Q: Which surface of the target does this binder cover? The target is a DUF1905 domain-containing protein from Actinomycetota, and the binder is a 64-residue minibinder.

Target sequence: MGVRYTTEVLGEGNHASLLIPDSVLADLGTNKRAPVKVTINGHTYRSTATGVAGECRVVFPQKERTAAGVSSGETVTVDLELDAGYREVEIPPELVSALDEHNLTEVFAKLSYSHRREYARAVSEANAPETKERRVLKAIEKISNLA

Starting binder sequence: MRKLSKAEWKFLIILQEMADDAWELMEEMERAGGRRGRRKRAEYERIFLFFDDLIDEFREAVNQ

Predicted structure:
Amino acid sequence: MGVRYTTEVLGEGNHASLLIPDSVLADLGTNKRAPVKVTINGHTYRSTATGVAGECRVVFPQKERTAAGVSSGETVTVDLELDAGYREVEIPPELVSALDEHNLTEVFAKLSYSHRREYARAVSEANAPETKERRVLKAIEKISNLA
Amino acid sequence: MRKLSKAEWKFLIILQEMADDAWELMEEMERAGGRRGRRKRAEYERIFLFFDDLIDEFREAVNQ
Repeated sequence: MGVRYTTEVLGEGNHASLLIPDSVLADLGTNKRAPVKVTINGHTYRSTATGVAGECRVVFPQKERTAAGVSSGETVTVDLELDAGYREVEIPPELVSALDEHNLTEVFAKLSYSHRREYARAVSEANAPETKERRVLKAIEKISNLA
Repeated sequence: MRKLSKAEWKFLIILQEMADDAWELMEEMERAGGRRGRRKRAEYERIFLFFDDLIDEFREAVNQ
């Protein structure tokens, strides 16, 4: 279920972004690096909500601004929702089970695509069962330190 | 808690747009298929990963 809010399109030259207020992030139950669908004036596009230094934004590229019929500086109503299917990483069963056992499934889901892919590949590329188990435990240790 | 400057946000926005563009190219190559499509998909995935990692590095650098 998405969240609807209003904000100004923030322009920087030929680039623009949309602020995502803390209240909206709280309502979505996410932070930092979440895949999202953005809908403005009936036009929907996908990107990643990215937080840094206490602020969170999502890019609003020129092609999407054109499709939505808006320009930088305009106030828009944004429908923002989490896009759980966007940029999914295939996760080895051993890692899935371990994440579930340690209650880290949601922490893992909030990592960037790059980080999620690296943990998954480290496990899947191990041929020996002992090596695979060791890599799963290492991933769990690292991910638990992020919680 | 310092806020990012307009220039720093512009830089981050550019990186994210490049990552998103690389991802779109991946999807186009996946749809095209074949040996060439599979090879190009892998190449664009590596480019996506480069920008995705760089975004995290930049976030860490400016958050000091």

A: The binder's two helices lie across a group of target strands and the neighboring loops and helices, a surface that mixes positive charges with valines, tyrosines and small polar residues. The structures here are models, and every effect on binding is computed, not measured.

Q: Can you tell me whether the binder replacements I13->Q + D52->W make it a weaker binder?

A: Yes, it is predicted to be far weaker. In the starting design, I13 rests against target H15, S17 and V59, while D52 forms a salt bridge with target R33 and a hydrogen bond to the backbone of target S114. The variant has no reliably modeled position on the target, so its contacts are unknown and neither replacement can be singled out. The starting sequence remains the working design.

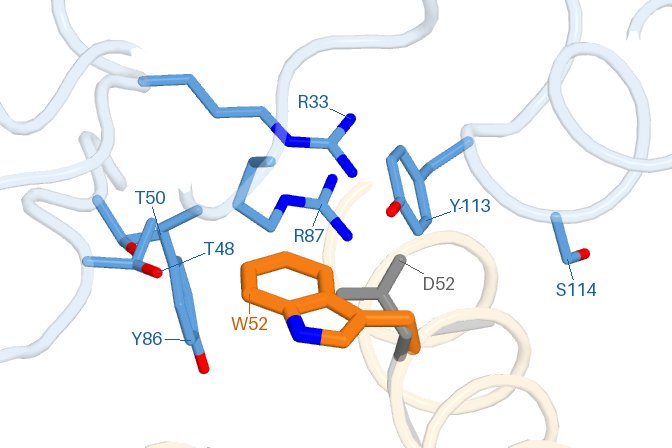
Binder D52->W, with the old side chain in gray, the new one in orange, and target residues including R33, Y113 and S114 in blue. Only one of the repeated predictions is pictured each time, with dashes for its possible hydrogen bonds; a bond that most other predictions lack is treated as absent in the text.

Q: Does K6->E + E24->N retain, exceed or fall short of the working design's binding?

A: It retains it, by prediction. Binder position 6 trades contact with target E12 for a salt bridge with target R57, while position 24 gives up its salt bridge with target K63 and only grazes that residue. The gain and loss may offset each other. Neither replacement is kept.

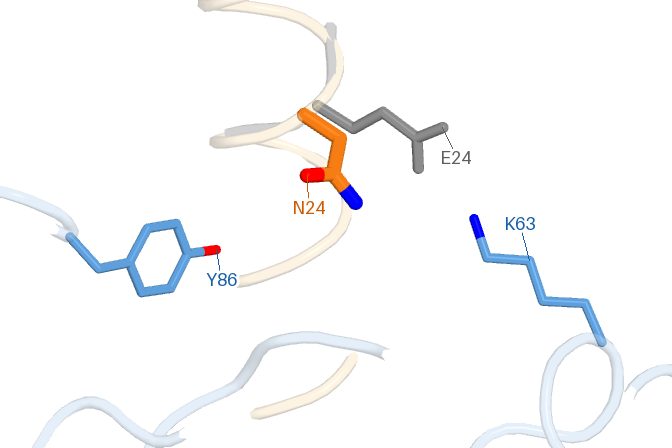
Binder E24->N beside target K63 and Y86.

Q: True or false: A19->W would outperform the working design.

A: False, it is expected to underperform. Binder A19 hardly reaches target R87, whereas tryptophan lies against it. Other contacts appear too, but binder E17, W23 and E24 lose their contacts with target P61, Y86 and K63, respectively. The bulky ring may gain its place by disturbing its neighbors, and A19 stays.

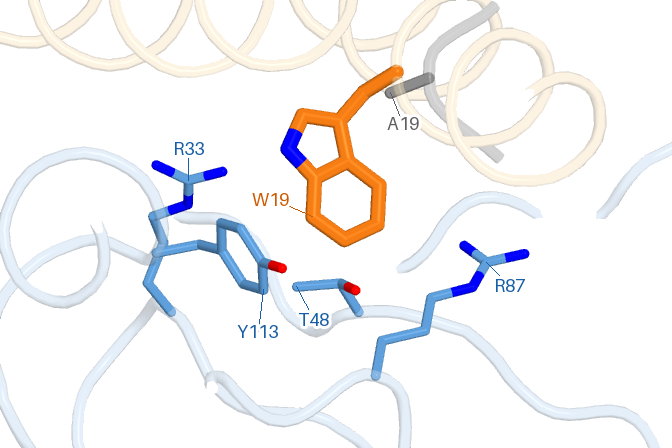
Binder A19->W with target R33, T48, R87 and Y113.

Q: In which direction does L49->Y push binding?

A: Nowhere; predicted binding stays about level. On the binder's second helix, L49 sits against target Y113, S114 and R117. Tyrosine keeps the latter two and loses Y113, while binder D21 gains a salt bridge with target K63. The larger side chain brings no net benefit and is not adopted.

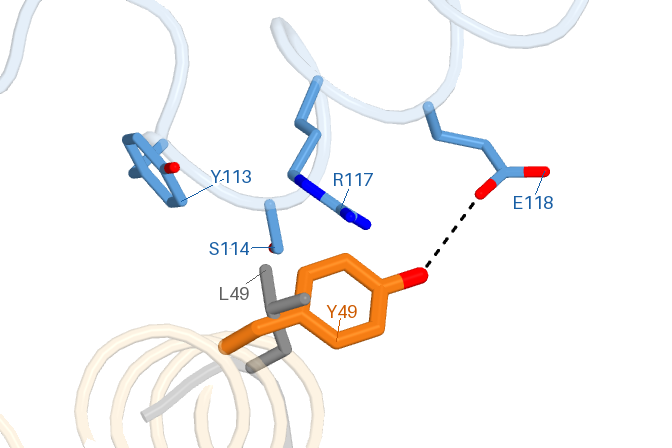
Binder L49->Y near target Y113, S114, R117 and E118.

Q: Does R59->I outperform the working design at binding?

A: Yes, it is predicted to outperform it. Binder R59 lies against target R33, T50 and V52 and hydrogen-bonds to the backbone of target G51, but it puts a positive charge close to that of R33. Isoleucine keeps contact with R33 and V52 without the charge. Relief of repulsion plausibly outweighs the lost hydrogen bonds, including that between binder Q16 and target T50. R59->I enters the working design.

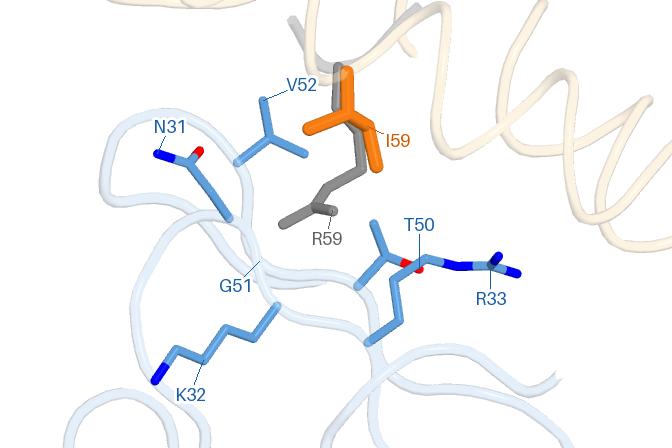
Binder R59->I among target R33, T50, G51 and V52.

Q: I wonder whether M18->K makes this a weaker binder.

A: Not weaker, just about equivalent in the model. Neither methionine nor lysine makes lasting contact with the target from this spot on the first helix, which probably explains the indifference. M18 stays.

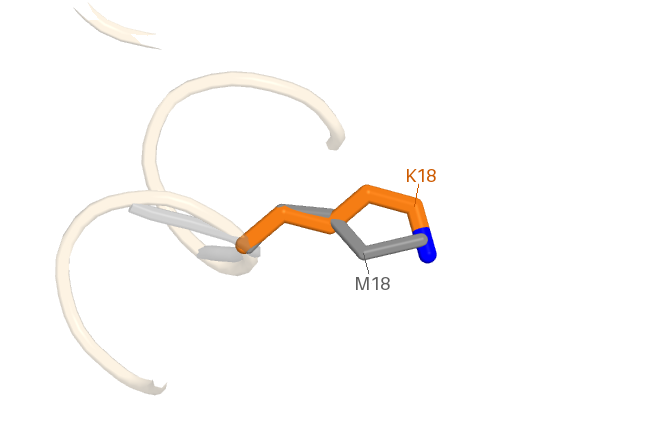
Binder M18->K, with no target residue close enough to be drawn.

Q: Does I13->K + D20->L match the working design, exceed it or fall short?

A: It falls far short in predicted binding. Lysine at binder position 13 still meets target V59 but loses target H15 and S17. Binder D20 has a hydrogen bond to target S47 and a salt bridge with target R87, and leucine can make neither. Putting charge into a packed site and removing it from a paired one could both be costly, but this step does not separate them. Both are dropped.

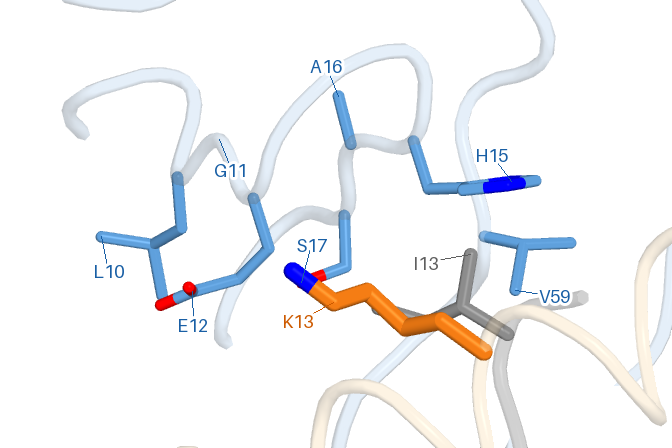
Binder I13->K facing target H15, S17 and V59.

Q: True or false: W23->H + D52->Y would bind better than the working design.

A: False, the predictions roughly tie. Binder W23 lies against target Y86, R87 and Y113; histidine loses Y113 but adds a hydrogen bond to Y86. At binder position 52, tyrosine exchanges polar bonds to target R33 and S114 for packing against target R33 and Y113. The D52 salt bridge thus seems dispensable, at least in this pairing. The working design is unchanged.

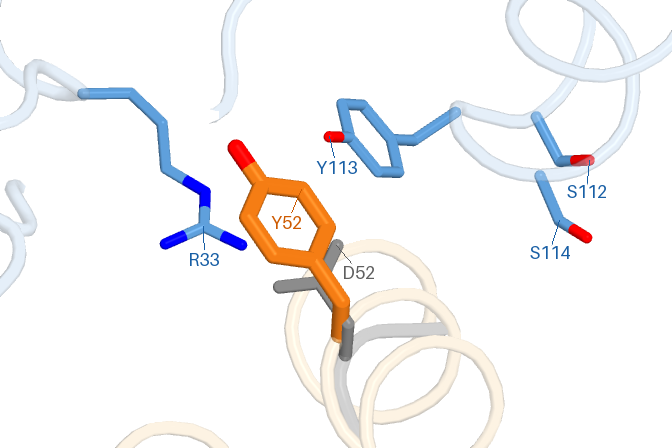
Binder D52->Y with target R33, S112, Y113 and S114.

Q: Which way does K6->R + W23->Q move binding?

A: Neither way, as modeled. Lysine and arginine at binder position 6 both merely brush target E12. Glutamine at position 23 hydrogen-bonds to target Y86 but lacks tryptophan's contacts with target R87 and Y113. Binder D20 also loses its salt bridge with R87, and the contacts do not explain why these losses cost so little. Neither replacement is carried forward.

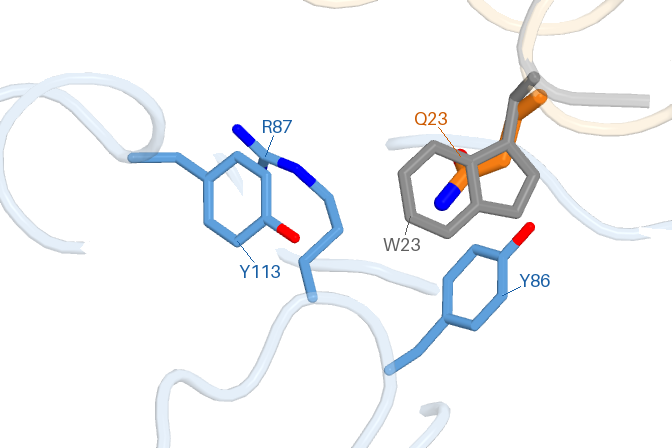
Binder W23->Q beside target Y86, R87 and Y113.

Q: Does K10->R outperform the working design?

A: No, they are predicted to perform alike. Binder K10 leans on target E12, while arginine only skims target H15. The positive charge is preserved and no firm contact is added, so K10 remains.

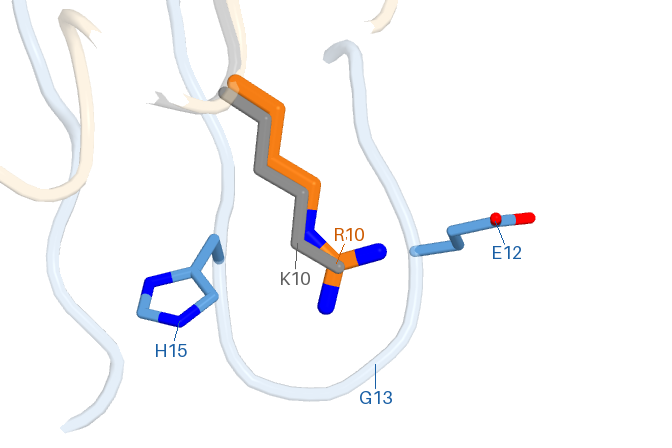
Binder K10->R near target E12, G13 and H15.

Q: Might D56->Q make this a weaker binder?

A: Not weaker; the computed binding is about equivalent. Binder D56 forms a salt bridge with target R33, hydrogen-bonds to target S112 and touches target H115. Glutamine hydrogen-bonds to R33 and rests against S112, suggesting that a neutral polar group can serve here. The working design keeps D56.

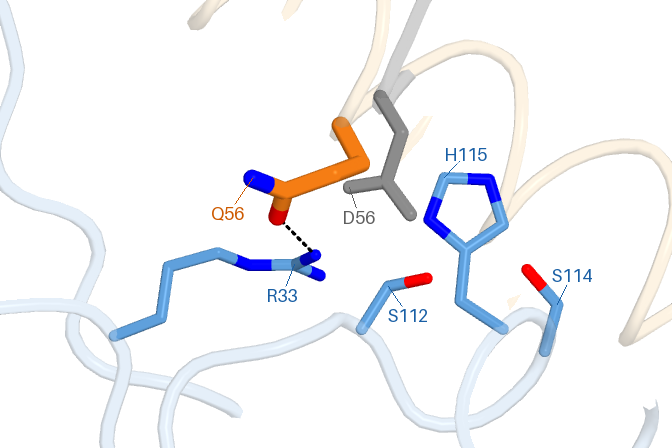
Binder D56->Q with target R33, S112, S114 and H115.

Q: Does D53->Y retain, exceed or fall short of the working design's binding?

A: It is expected to retain it. Binder D53 hydrogen-bonds to target S114, which tyrosine scarcely reaches. That bond appears to contribute little, and the replacement is not taken up.

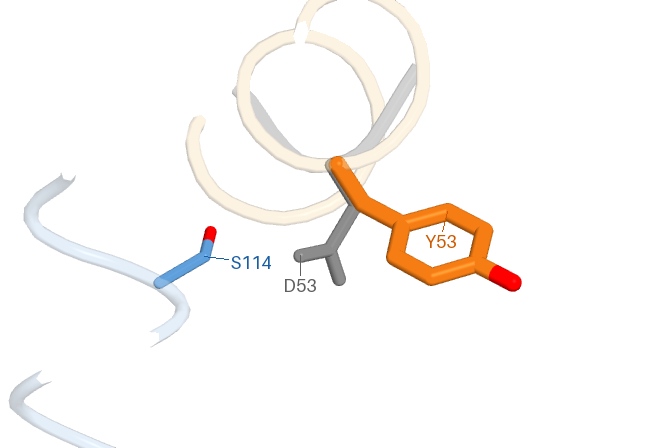
Binder D53->Y next to target S114.

Q: True or false: L49->A would outperform the working design.

A: True, it is predicted to bind better. Alanine keeps leucine's contact with target Y113 and gives up target S114 and R117. Binder E45 now nestles against Y113 and binder D20 against target S47, although binder D52 and D56 lose hydrogen bonds. A small side chain may let the helices settle more favorably, but that is tentative, since the larger tyrosine does no worse than leucine. L49->A joins R59->I in the working design.

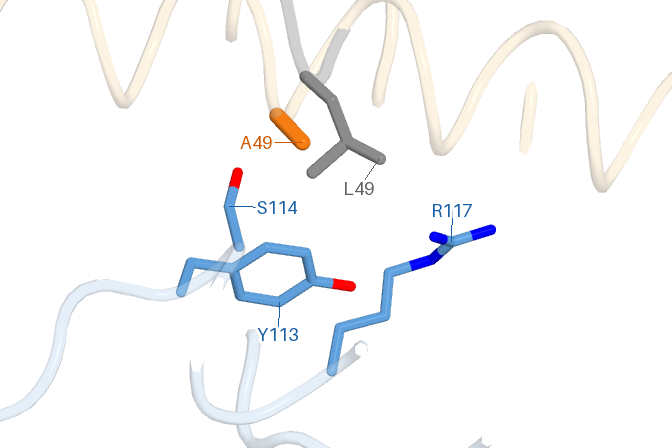
Binder L49->A facing target Y113, S114 and R117.

Q: In which direction does F48->L push binding?

A: Sharply downward, by prediction. Binder F48 lies against both target R87 and Y113, whereas leucine reaches only Y113. Binder E45 also loses its hold on Y113, and binder I13 on target H15; new polar bonds from binder D52 do not make up for it. Since leucine is also hydrophobic, the ring's size and flat face are probably what matter. F48 stays.

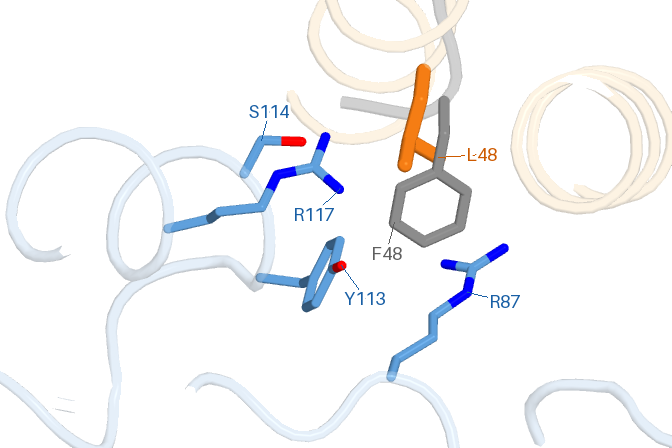
Binder F48->L with target R87, Y113, S114 and R117.

Q: Does W9->T + F48->E outperform the working design?

A: No, it underperforms by a wide predicted margin. Binder W9 spreads over target V52, E55 and R57 and hydrogen-bonds to E55, while threonine touches only target E12. Glutamate at binder position 48 keeps target Y113 and forms a salt bridge with target R87, yet that does not rescue the pair. Replacing F48 alone can be very costly, so the share due to W9 is unknown. Neither replacement is kept.

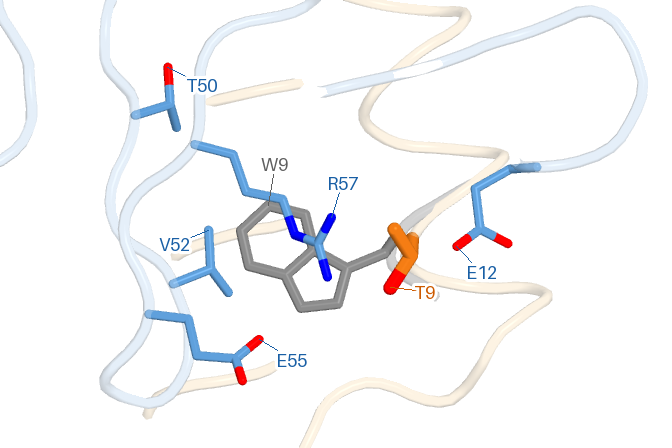
Binder W9->T among target E12, V52, E55 and R57.

Q: Can you tell me whether K10->L + N63->E makes the binder weaker?

A: Not weaker; it is predicted to be stronger, in fact. Leucine at binder position 10 keeps contact with target E12 and adds target H15. Near the end of the second helix, binder N63 only grazes target V52 and A53, whereas glutamate rests on V52, hydrogen-bonds to the A53 backbone and forms a salt bridge with target K32. Binder W9 loses its hydrogen bond to target E55. Either replacement or both could supply the gain, and both are kept.

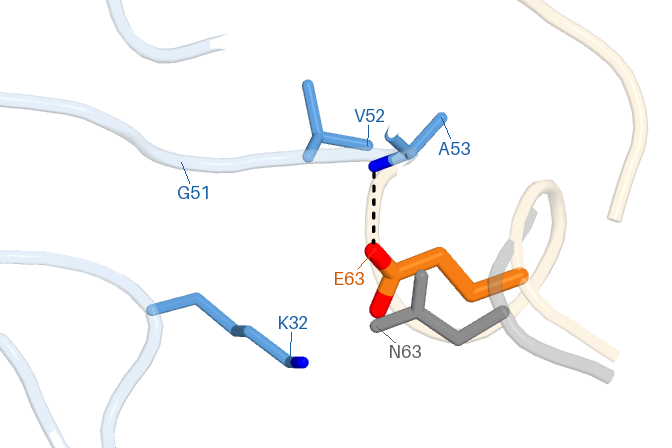
Binder N63->E beside target K32, G51, V52 and A53.

Q: Which design comes out best overall?

A: The one carrying K10->L + L49->A + R59->I + N63->E. It is predicted to bind far better than the starting design, and its interface is modeled with confidence.

Final binder sequence: MRKLSKAEWLFLIILQEMADDAWELMEEMERAGGRRGRRKRAEYERIFAFFDDLIDEFIEAVEQ

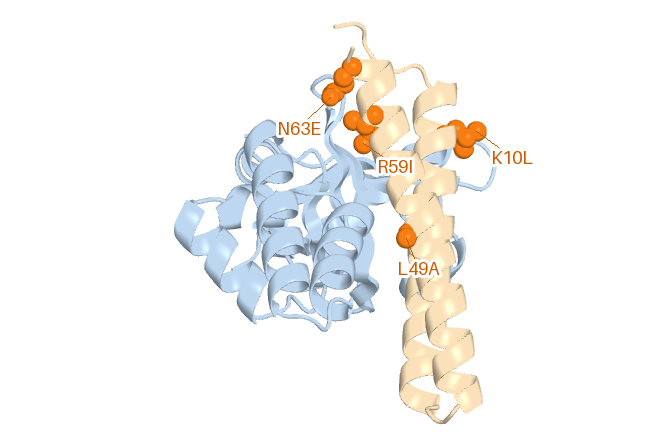
The whole final complex, with the target in pale blue, the binder in pale orange and the side chains that differ from the start as orange spheres.

Q: What does this target want from a binder?

A: The predictions favor phenylalanine at binder position 48, against target R87 and Y113, which is the clearest single requirement. On the first helix they favor keeping a broad aromatic at 9, a hydrophobic side chain at 13 and an acid at 20, although that evidence comes only from paired replacements.

Near target K32 and R33, they favor an uncharged, hydrophobic residue at binder position 59 and an acid at 63, the latter together with leucine at 10 on the other helix. Alanine is preferred to leucine at 49. Binder positions 6, 18, 23, 24, 52, 53 and 56 each accept at least one replacement, alone or paired, with little predicted change.

The predictions argue against a positive charge beside target R33, tryptophan at binder position 19 and loss of the ring at 48. Polar or charged side chains at 13 also look risky, since both steps that include one are predicted to bind far worse.